Changing a nanobody's loops against methylglyoxal synthase

The target was methylglyoxal synthase from Clostridioides difficile, an enzyme that makes methylglyoxal from dihydroxyacetone phosphate. The site covered the acidic end of a helix, the loop and strand that follow it, and part of a nearby helix.

Target sequence: MNIALVAHDQMKNTMVGFCIGYESILKKYGLYATGTTGKRIMDETELNINRLASGPLGGDQQIGSLIVTQEIDLVIFLRDPLTSQAHETDIQALIRLCDVYHVPIATNLASAEIFIKALDRGELSWREVRKSKSQRI

Starting nanobody: EVQLVESGGGLVKPGGSLRLSCAASGFTDDDYSMAWFRQAPGKEREFVSKITSSGRITYADSVKGRFTISRDNAKNSLYLQMNSLRAEDTAVYYCARKIIEGTTSYYIWGQGTLVTVSS

The two are predicted to dock like this:
């Protein structure tokens, strides 16, 4: 089970706080993060992170590729909804891929906390069965 | 080459104070967490305090309220102000700095400085 952790702009501190609070759960799973966010998480926690490019340098597209290959099982994507972002089309594209490939996505902290607790209880285990039997999307 | 050099240890009476310093050199990369650990005779090395790249500070319960960590990024230095010292604070104190490589991280350590709290 692999988790993608994406934080844009002012949400990096919030993502780091989330990872500190849920480190004991997150350490059980494969983790992917965009480069700057991943580095901050690794500095502040003992988590191992597969660091991707930063968002502006294509990190969101790398996560999209991992979603398509079914290597991501949960996406946590934090952004500030109150500001216009150069990344808005990127997040919408990522959401569409999650919809197409049935990947749970949390776009805010409250949803992320619900999803990480559900993961800890084994409520996403159906994905492993689905992937092992899949002959197509 | 990267180095951490602690100083400021010594002998002090119970209730006294010491200020430890750690000079960091040879680091050419980004902001980083730094920490103090200590090892008493016959015991395992234990966490004392850390300050992260974002400035978040954490203390072990046994030192909270008595010790203060700080850093001066312009001087690449880490400090530990130790007040109200007790006999159980006797240990070798180590400065540590986080290194991030690939998908993992680890600490590198200084040589340590001895703090003895005795009547």
């Amino acid at each position: 089970m692999n988790i993608a952790l994406v934080a844009h702009d002012q949400m990096k501190n919030t993502m780091v706080g989330f990872c500190i609070g849920y480190e004991s759960i997150l350490k059980k799973y494969g983790l992917y993060a965009t480069g700057t966010t991943g580095k901050r998480i690794m500095d502040e926690t003992e988590l191992n992170i597969n660091r991707l490019a930063s968002g502006p340098l294509g990190g969101d597209q790398q996560i999209g590729s991992l979603i398509v290959t079914q290597e991501i099982d949960l996406v946590i994507f934090l952004r500030d909804p109150l500001t216009s972002q150069a990344h808005e089309t990127d997040i919408q594209a990522l959401i569409r891929l999650c919809d197409v490939y049935h990947v749970p996505i949390a776009t805010n902290l409250a949803s992320a906390e619900i999803f990480i607790k559900a993961l800890d209880r084994g409520e996403l285990s159906w994905r492993e069965v689905r992937k092992s039997k899949s002959q197509r999307i | 080459e990267v180095q951490l050099v602690e100083s400021g240890g010594g002998l002090v009476k119970p209730g006294g104070s010491l200020r430890l310093s750690c000079a960091a050199s040879g680091f050419t990369d980004d902001d980083y967490s730094m920490a103090w650990f200590r090892q008493a005779p016959g015991k395992e090395r234990e966490f004392v305090s850390k300050i992260t790249s974002s400035g978040r500070i954490t203390y072990a319960d046994s030192v909270k309220g008595r010790f203060t960590i700080s850093r001066d990024n312009a001087k690449n230095s880490l400090y530990l102000q130790m007040n109200s010292l007790r006999a159980e604070d006797t240990a070798v104190y180590y400065c540590a700095r986080k290194i991030i490589e690939g998908t993992t991280s680890y600490y590198i350590w200084g040589q340590g400085t001895l703090v003895t709290v005795s009547s």

All structures and shifts in binding were predicted by computation, and none was confirmed by measurement. Residues are numbered sequentially along each chain, without an antibody numbering scheme.

At the start, the nanobody's S33 in CDR1 and S53 in CDR2 hydrogen-bonded to target D43, while its T52, S54 and R56 surrounded target E44. From CDR3, K98 reached the end of the helix, I100 rested against it, and G102 and T103 lay by the strand. Each mutant was made from the best design so far.

The first mutant was T52K/S54Y/T103L, and the predicted verdict was a large loss of binding. Binder T52 and S54 had hydrogen-bonded to target E44, and T103 had rested against target I49 and N50. The mutant had no reliable placement on the target. Bulkier side chains may not have fitted where these small ones sat.

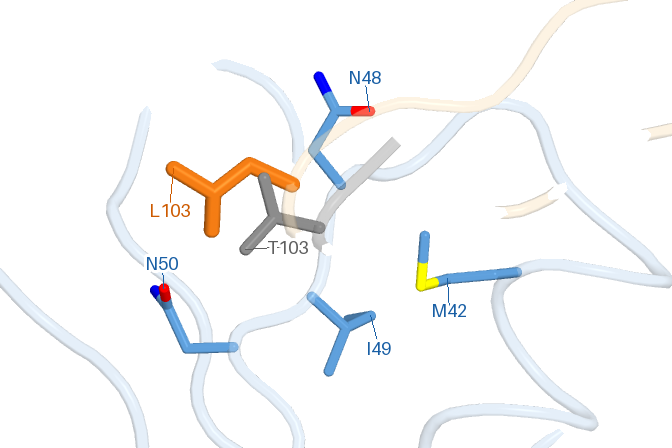
The T103L change, with the old side chain in gray, the new one in orange, and target M42, N48, I49 and N50 in blue. Dashes in these pictures mark polar contacts in a single prediction; only those that persist from model to model count as bonds in the text.

The S33K/S53G/K98W mutant was predicted to bind far worse. It removed the serine hydroxyls that held target D43, along with the lysine that bonded to the target backbone and paired with target E46. No convincing complex emerged, and any of these losses could have been responsible.

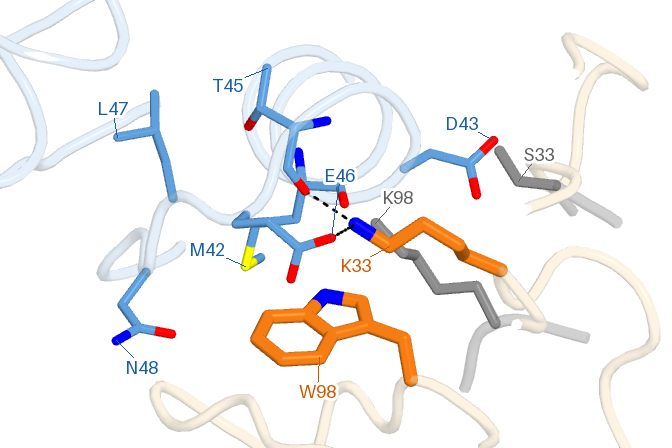
K98W and S33K beside the target stretch from M42 to N48.

For S33R/T52Y, the computed affinity probably declined. Binder R33 traded the serine's hydrogen bonds for a salt bridge to target D43, but came close to the positive target K39. Y52 lay against target E44 and T45 without the threonine's hydrogen bond. Binder K50 gained a salt bridge to target E46, while S53 let go of target D43. The new charge pairs apparently did not make up for the lost hydrogen bonds.

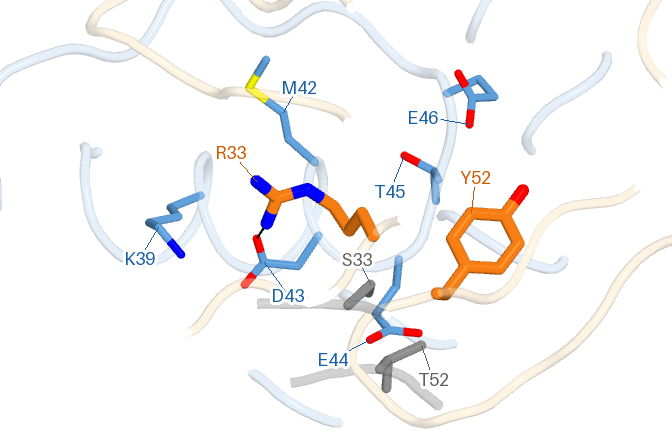
S33R and T52Y with target K39, D43, E44 and T45.

Once T104N/S105A was introduced, binding was expected to stay about level. Both positions only grazed the target near M42, before and after. Binder D29 and K50 gained salt bridges to target K39 and E46, while G102 and T103 lost their backbone bonds to target R51 and I49. These shifts may have cancelled out, and the changes were not kept.

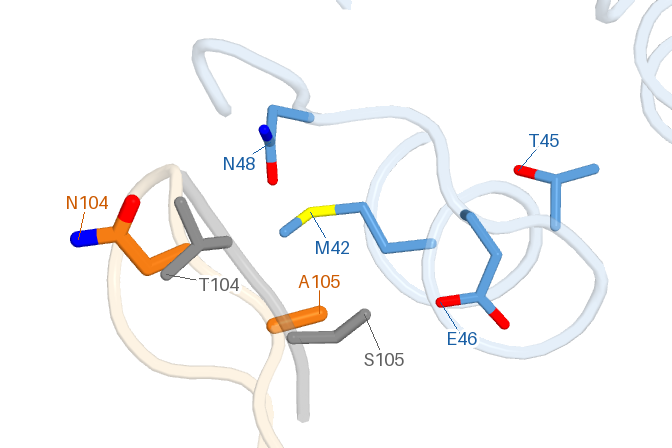
S105A and T104N with target M42, T45, E46 and N48.

With Y32H/K98Y, the modelled association deteriorated sharply, leaving no dependable pose. Binder Y32 had only brushed target D43, whereas K98 had bonded to the backbone of target M42, D43 and T45. The end of a helix exposes carbonyl oxygens that suit lysine's positive tip, so losing K98 was the likelier cause, though it was not changed alone.

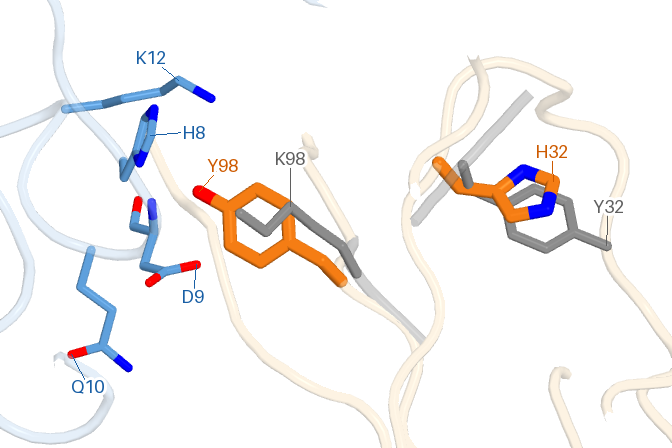
K98Y and Y32H, with the old binder laid onto the new pose, near target H8, D9, Q10 and K12.

When T52N/G102M/T103Y was introduced, the prediction was severe impairment. Binder T52 had held target E44, and the backbones of G102 and T103 had bonded to target R51 and I49. The new contacts could not be trusted, but large side chains might have kept that stretch of CDR3 from approaching the strand.

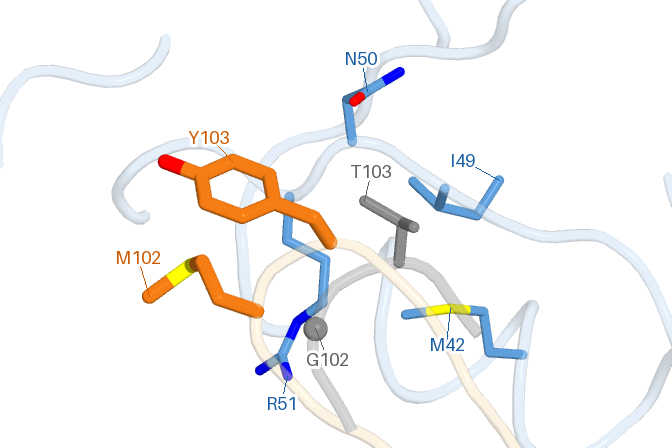
T103Y and G102M with target M42, I49, N50 and R51.

The K98H/T104Y mutant bound far worse in the prediction and found no clear position. Binder T104 had been peripheral, while K98 had been central. Histidine is shorter than lysine and mostly uncharged, so it probably could not reproduce the backbone bonds or the salt bridge to target E46.

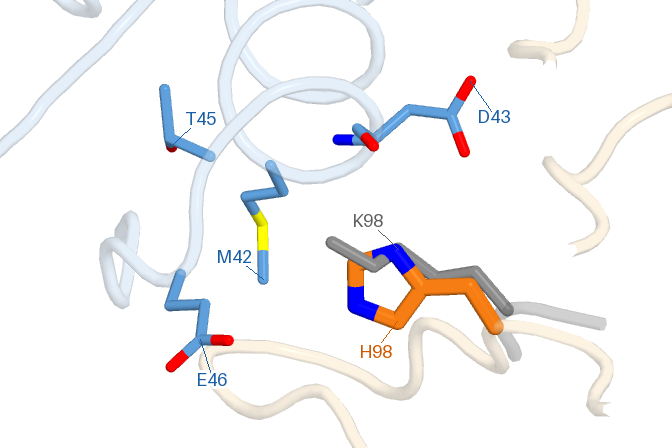
K98H with target M42, D43, T45 and E46.

For S54E/T104N, predicted affinity fell steeply, and the pose was uncertain. Binder S54 had hydrogen-bonded to target E44, so a glutamate there would have set acid against acid. That seemed a better explanation than the change at marginal position 104, which had been tolerated earlier.

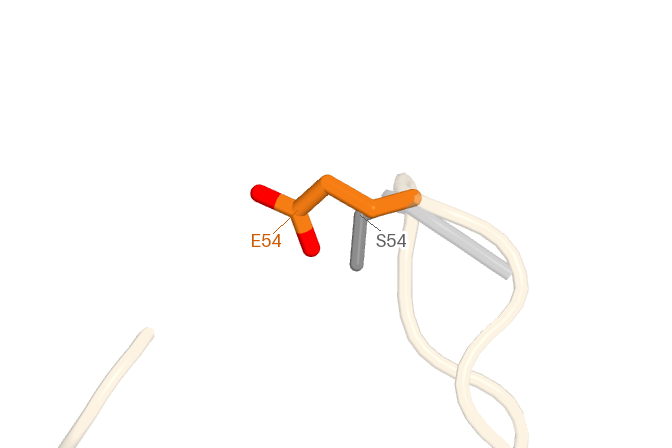
S54E, with the old binder laid onto the new pose and no target residue close enough to draw.

Once R56Y/T103S was in place, binding was expected to increase slightly. Binder Y56 kept the contact with the hydrophobic target I20 but gave up arginine's bonds to target E44. S103 hydrogen-bonded to the backbone of target I49 and R51, replacing threonine's packing and its backbone bond to I49. Elsewhere, binder K50 paired with target E46, and K98 lost its bond to the target D43 backbone. The smaller serine may have suited the strand, though its effect was not isolated. This replaced the starting nanobody as the best design so far.

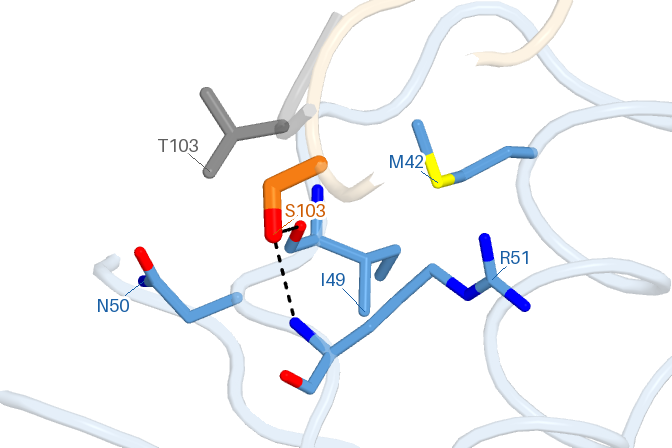
T103S with target M42, I49, N50 and R51.

With T52K/S105F, predicted association weakened greatly, and no credible complex formed. Binder T52 had nestled against target E44 and hydrogen-bonded to it, while S105 had skimmed target M42. Lysine offered a complementary charge but may have been too long, and phenylalanine may have added crowding.

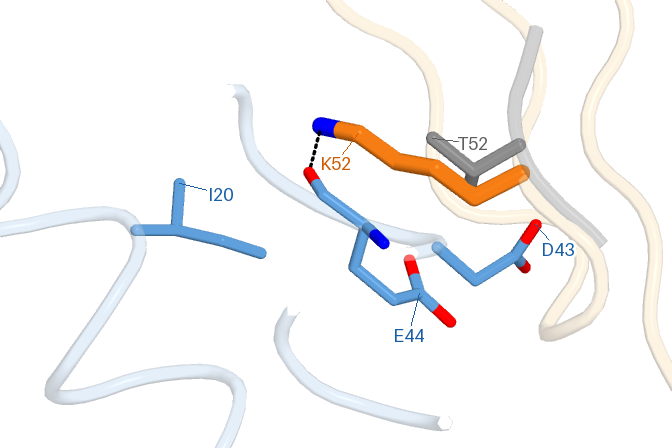
T52K with target I20, D43 and E44.

When S33I/S53R was introduced, the computed verdict was weaker binding. Binder I33 touched target D43 and E44 but lacked serine's hydrogen bonds. R53 made a salt bridge and a backbone bond to target D43, yet sat near the like charge of target K39. Binder D30 picked up that lysine, while K98 lost its salt bridge to target E46. Small hydroxyls again appeared to suit this spot better.

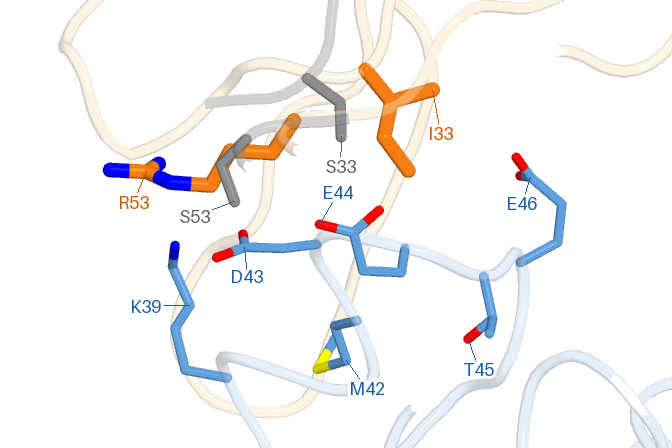
S33I and S53R with target K39, D43, E44 and E46.

The D31I/T104N mutant was predicted to bind better. Binder position 31 had no steady contact before or after, and position 104 still only grazed target M42, so the contacts did not explain the gain. Removing a negative charge near an acidic site was one possible reason. Both changes were carried forward.

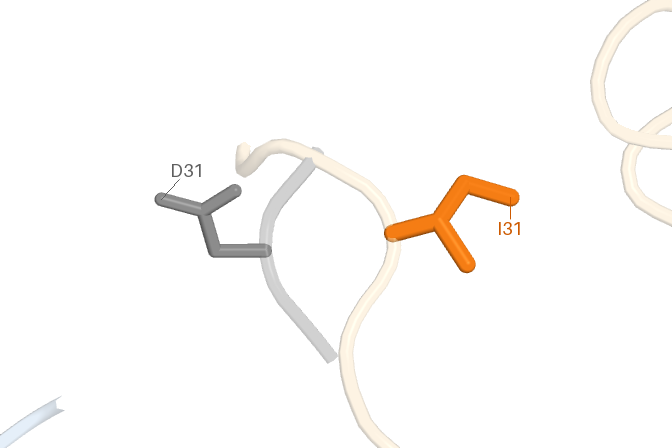
D31I, with no target residue close enough to draw.

For I31S/Y56R, computed affinity dropped far below the best design so far, with no trustworthy pose. Binder I31 had lacked a steady partner, and Y56 had leaned on target I20. Losing hydrophobic surface may have mattered, but arginine at 56 had made good contacts in the starting design, so the size of the drop remained unexplained.

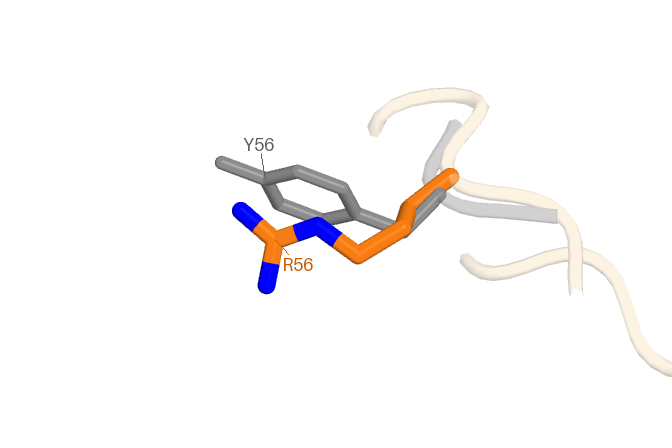
Y56R, with the old binder laid onto the new pose and no target residue within drawing range.

Once S54K/I100N was introduced, binding was expected to decrease greatly. Binder S54 had hydrogen-bonded to target E44, and I100 had covered target K39, M42 and D43. The mutant could not be placed with confidence, plausibly because lysine overshot the acid or asparagine was too polar to pack along the helix.

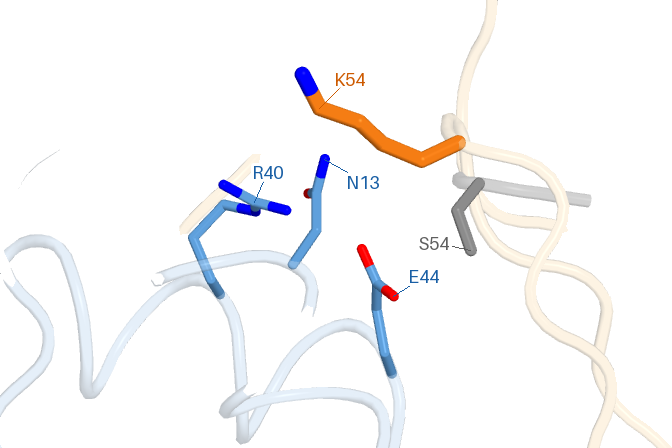
S54K with target N13, R40 and E44.

With Y32R/T58E/S105A, the modelled association improved. Binder Y32 had touched and hydrogen-bonded to target K39. R32 made no lasting contact, and binder D30 now formed a salt bridge with that lysine. Position 58, previously free of contacts, brought a glutamate near the like-charged target E23, and position 105 still brushed target M42. The new salt bridge may have outweighed the repulsion, but no single change could be credited. All three were kept.

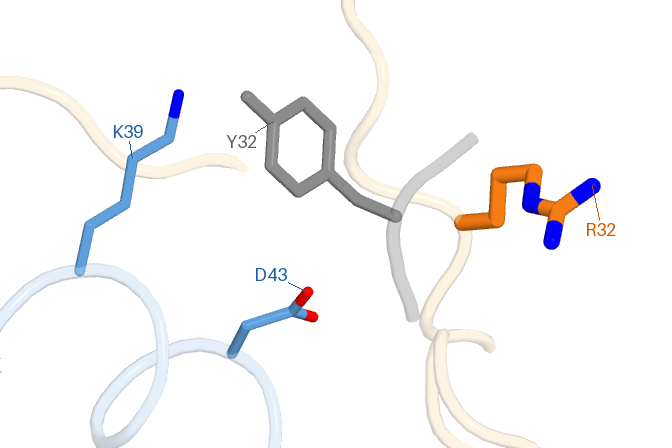
Y32R with target K39 and D43.

When I31T/R32N was introduced, the predicted verdict was essentially no change. Binder I31 had by now settled against target K39 and D43. T31 kept only the D43 contact, and N32 just reached the same residue. Binder K50 gained a bond to the target E44 backbone, while K98 lost its bond to the target D43 backbone and Y107 stopped packing against target E46. Positions 31 and 32 seemed to allow some variety, but the changes were not kept.

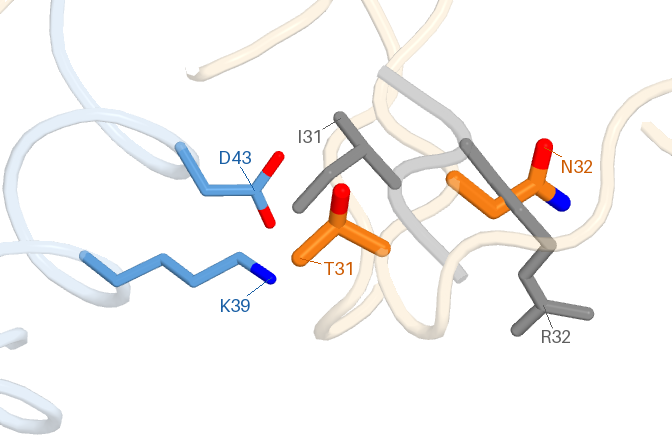
I31T and R32N with target K39 and D43.

The I31D/S33R/S103T mutant was predicted to bind far worse and had no reliable pose. It put an acid where binder I31 had touched target D43, removed the S33 hydroxyl bonded to that same residue, and enlarged S103 beside target I49 and R51. Repulsion and crowding could both have contributed.

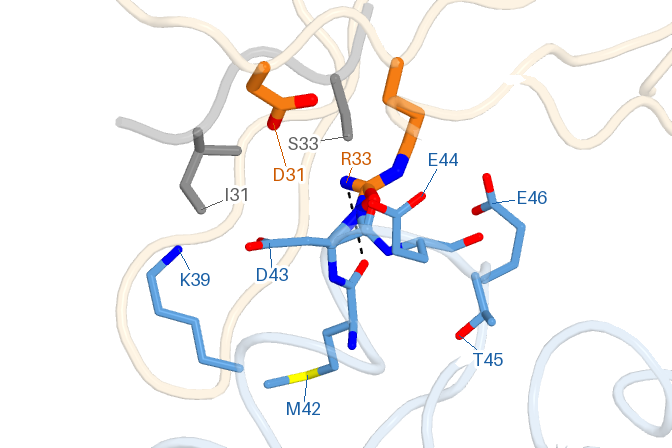
S33R and I31D with target K39, M42, D43 and E44.

The best design overall came from the Y32R/T58E/S105A mutant. Relative to the start it carried D31I/Y32R/R56Y/T58E/T103S/T104N/S105A and was predicted to bind far better, with moderate confidence in the modelled interface.

Final nanobody: EVQLVESGGGLVKPGGSLRLSCAASGFTDDIRSMAWFRQAPGKEREFVSKITSSGYIEYADSVKGRFTISRDNAKNSLYLQMNSLRAEDTAVYYCARKIIEGSNAYYIWGQGTLVTVSS

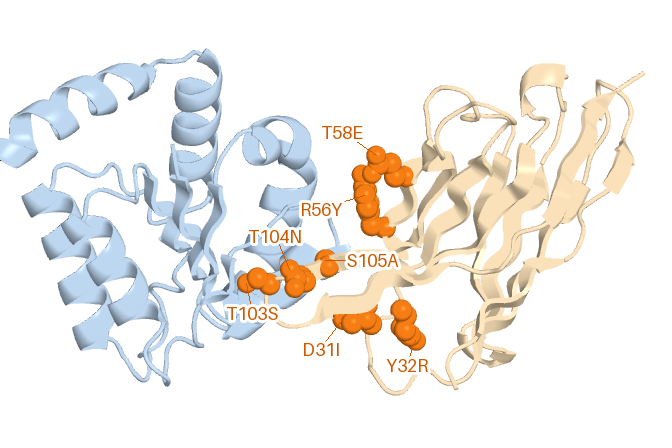
The whole final complex, with the target in pale blue, the binder in pale orange and the side chains that differ from the start as orange spheres.

The predictions favored a binder that met target D43 and E44 with small hydroxyl side chains, at S33, T52, S53 and S54. They favored keeping lysine at binder position 98 for the helix end and target E46, which binder K50 and Y107 also engaged. Hydrophobic binder residues flanked this polar core, with I31 and I100 on the helix and Y56 on target I20. The small G102 and S103 bonded beside the strand, and D30 paired with target K39.

The predictions disfavored mutants that put long or bulky side chains in the hydroxyl cluster, even positively charged ones, as well as those with a ring at binder position 98, a polar residue at 100, or an acid at 31 or 54. Since changes always came in groups, these preferences were inferences. Every predicted gain left the core side chains intact and changed the residues around them.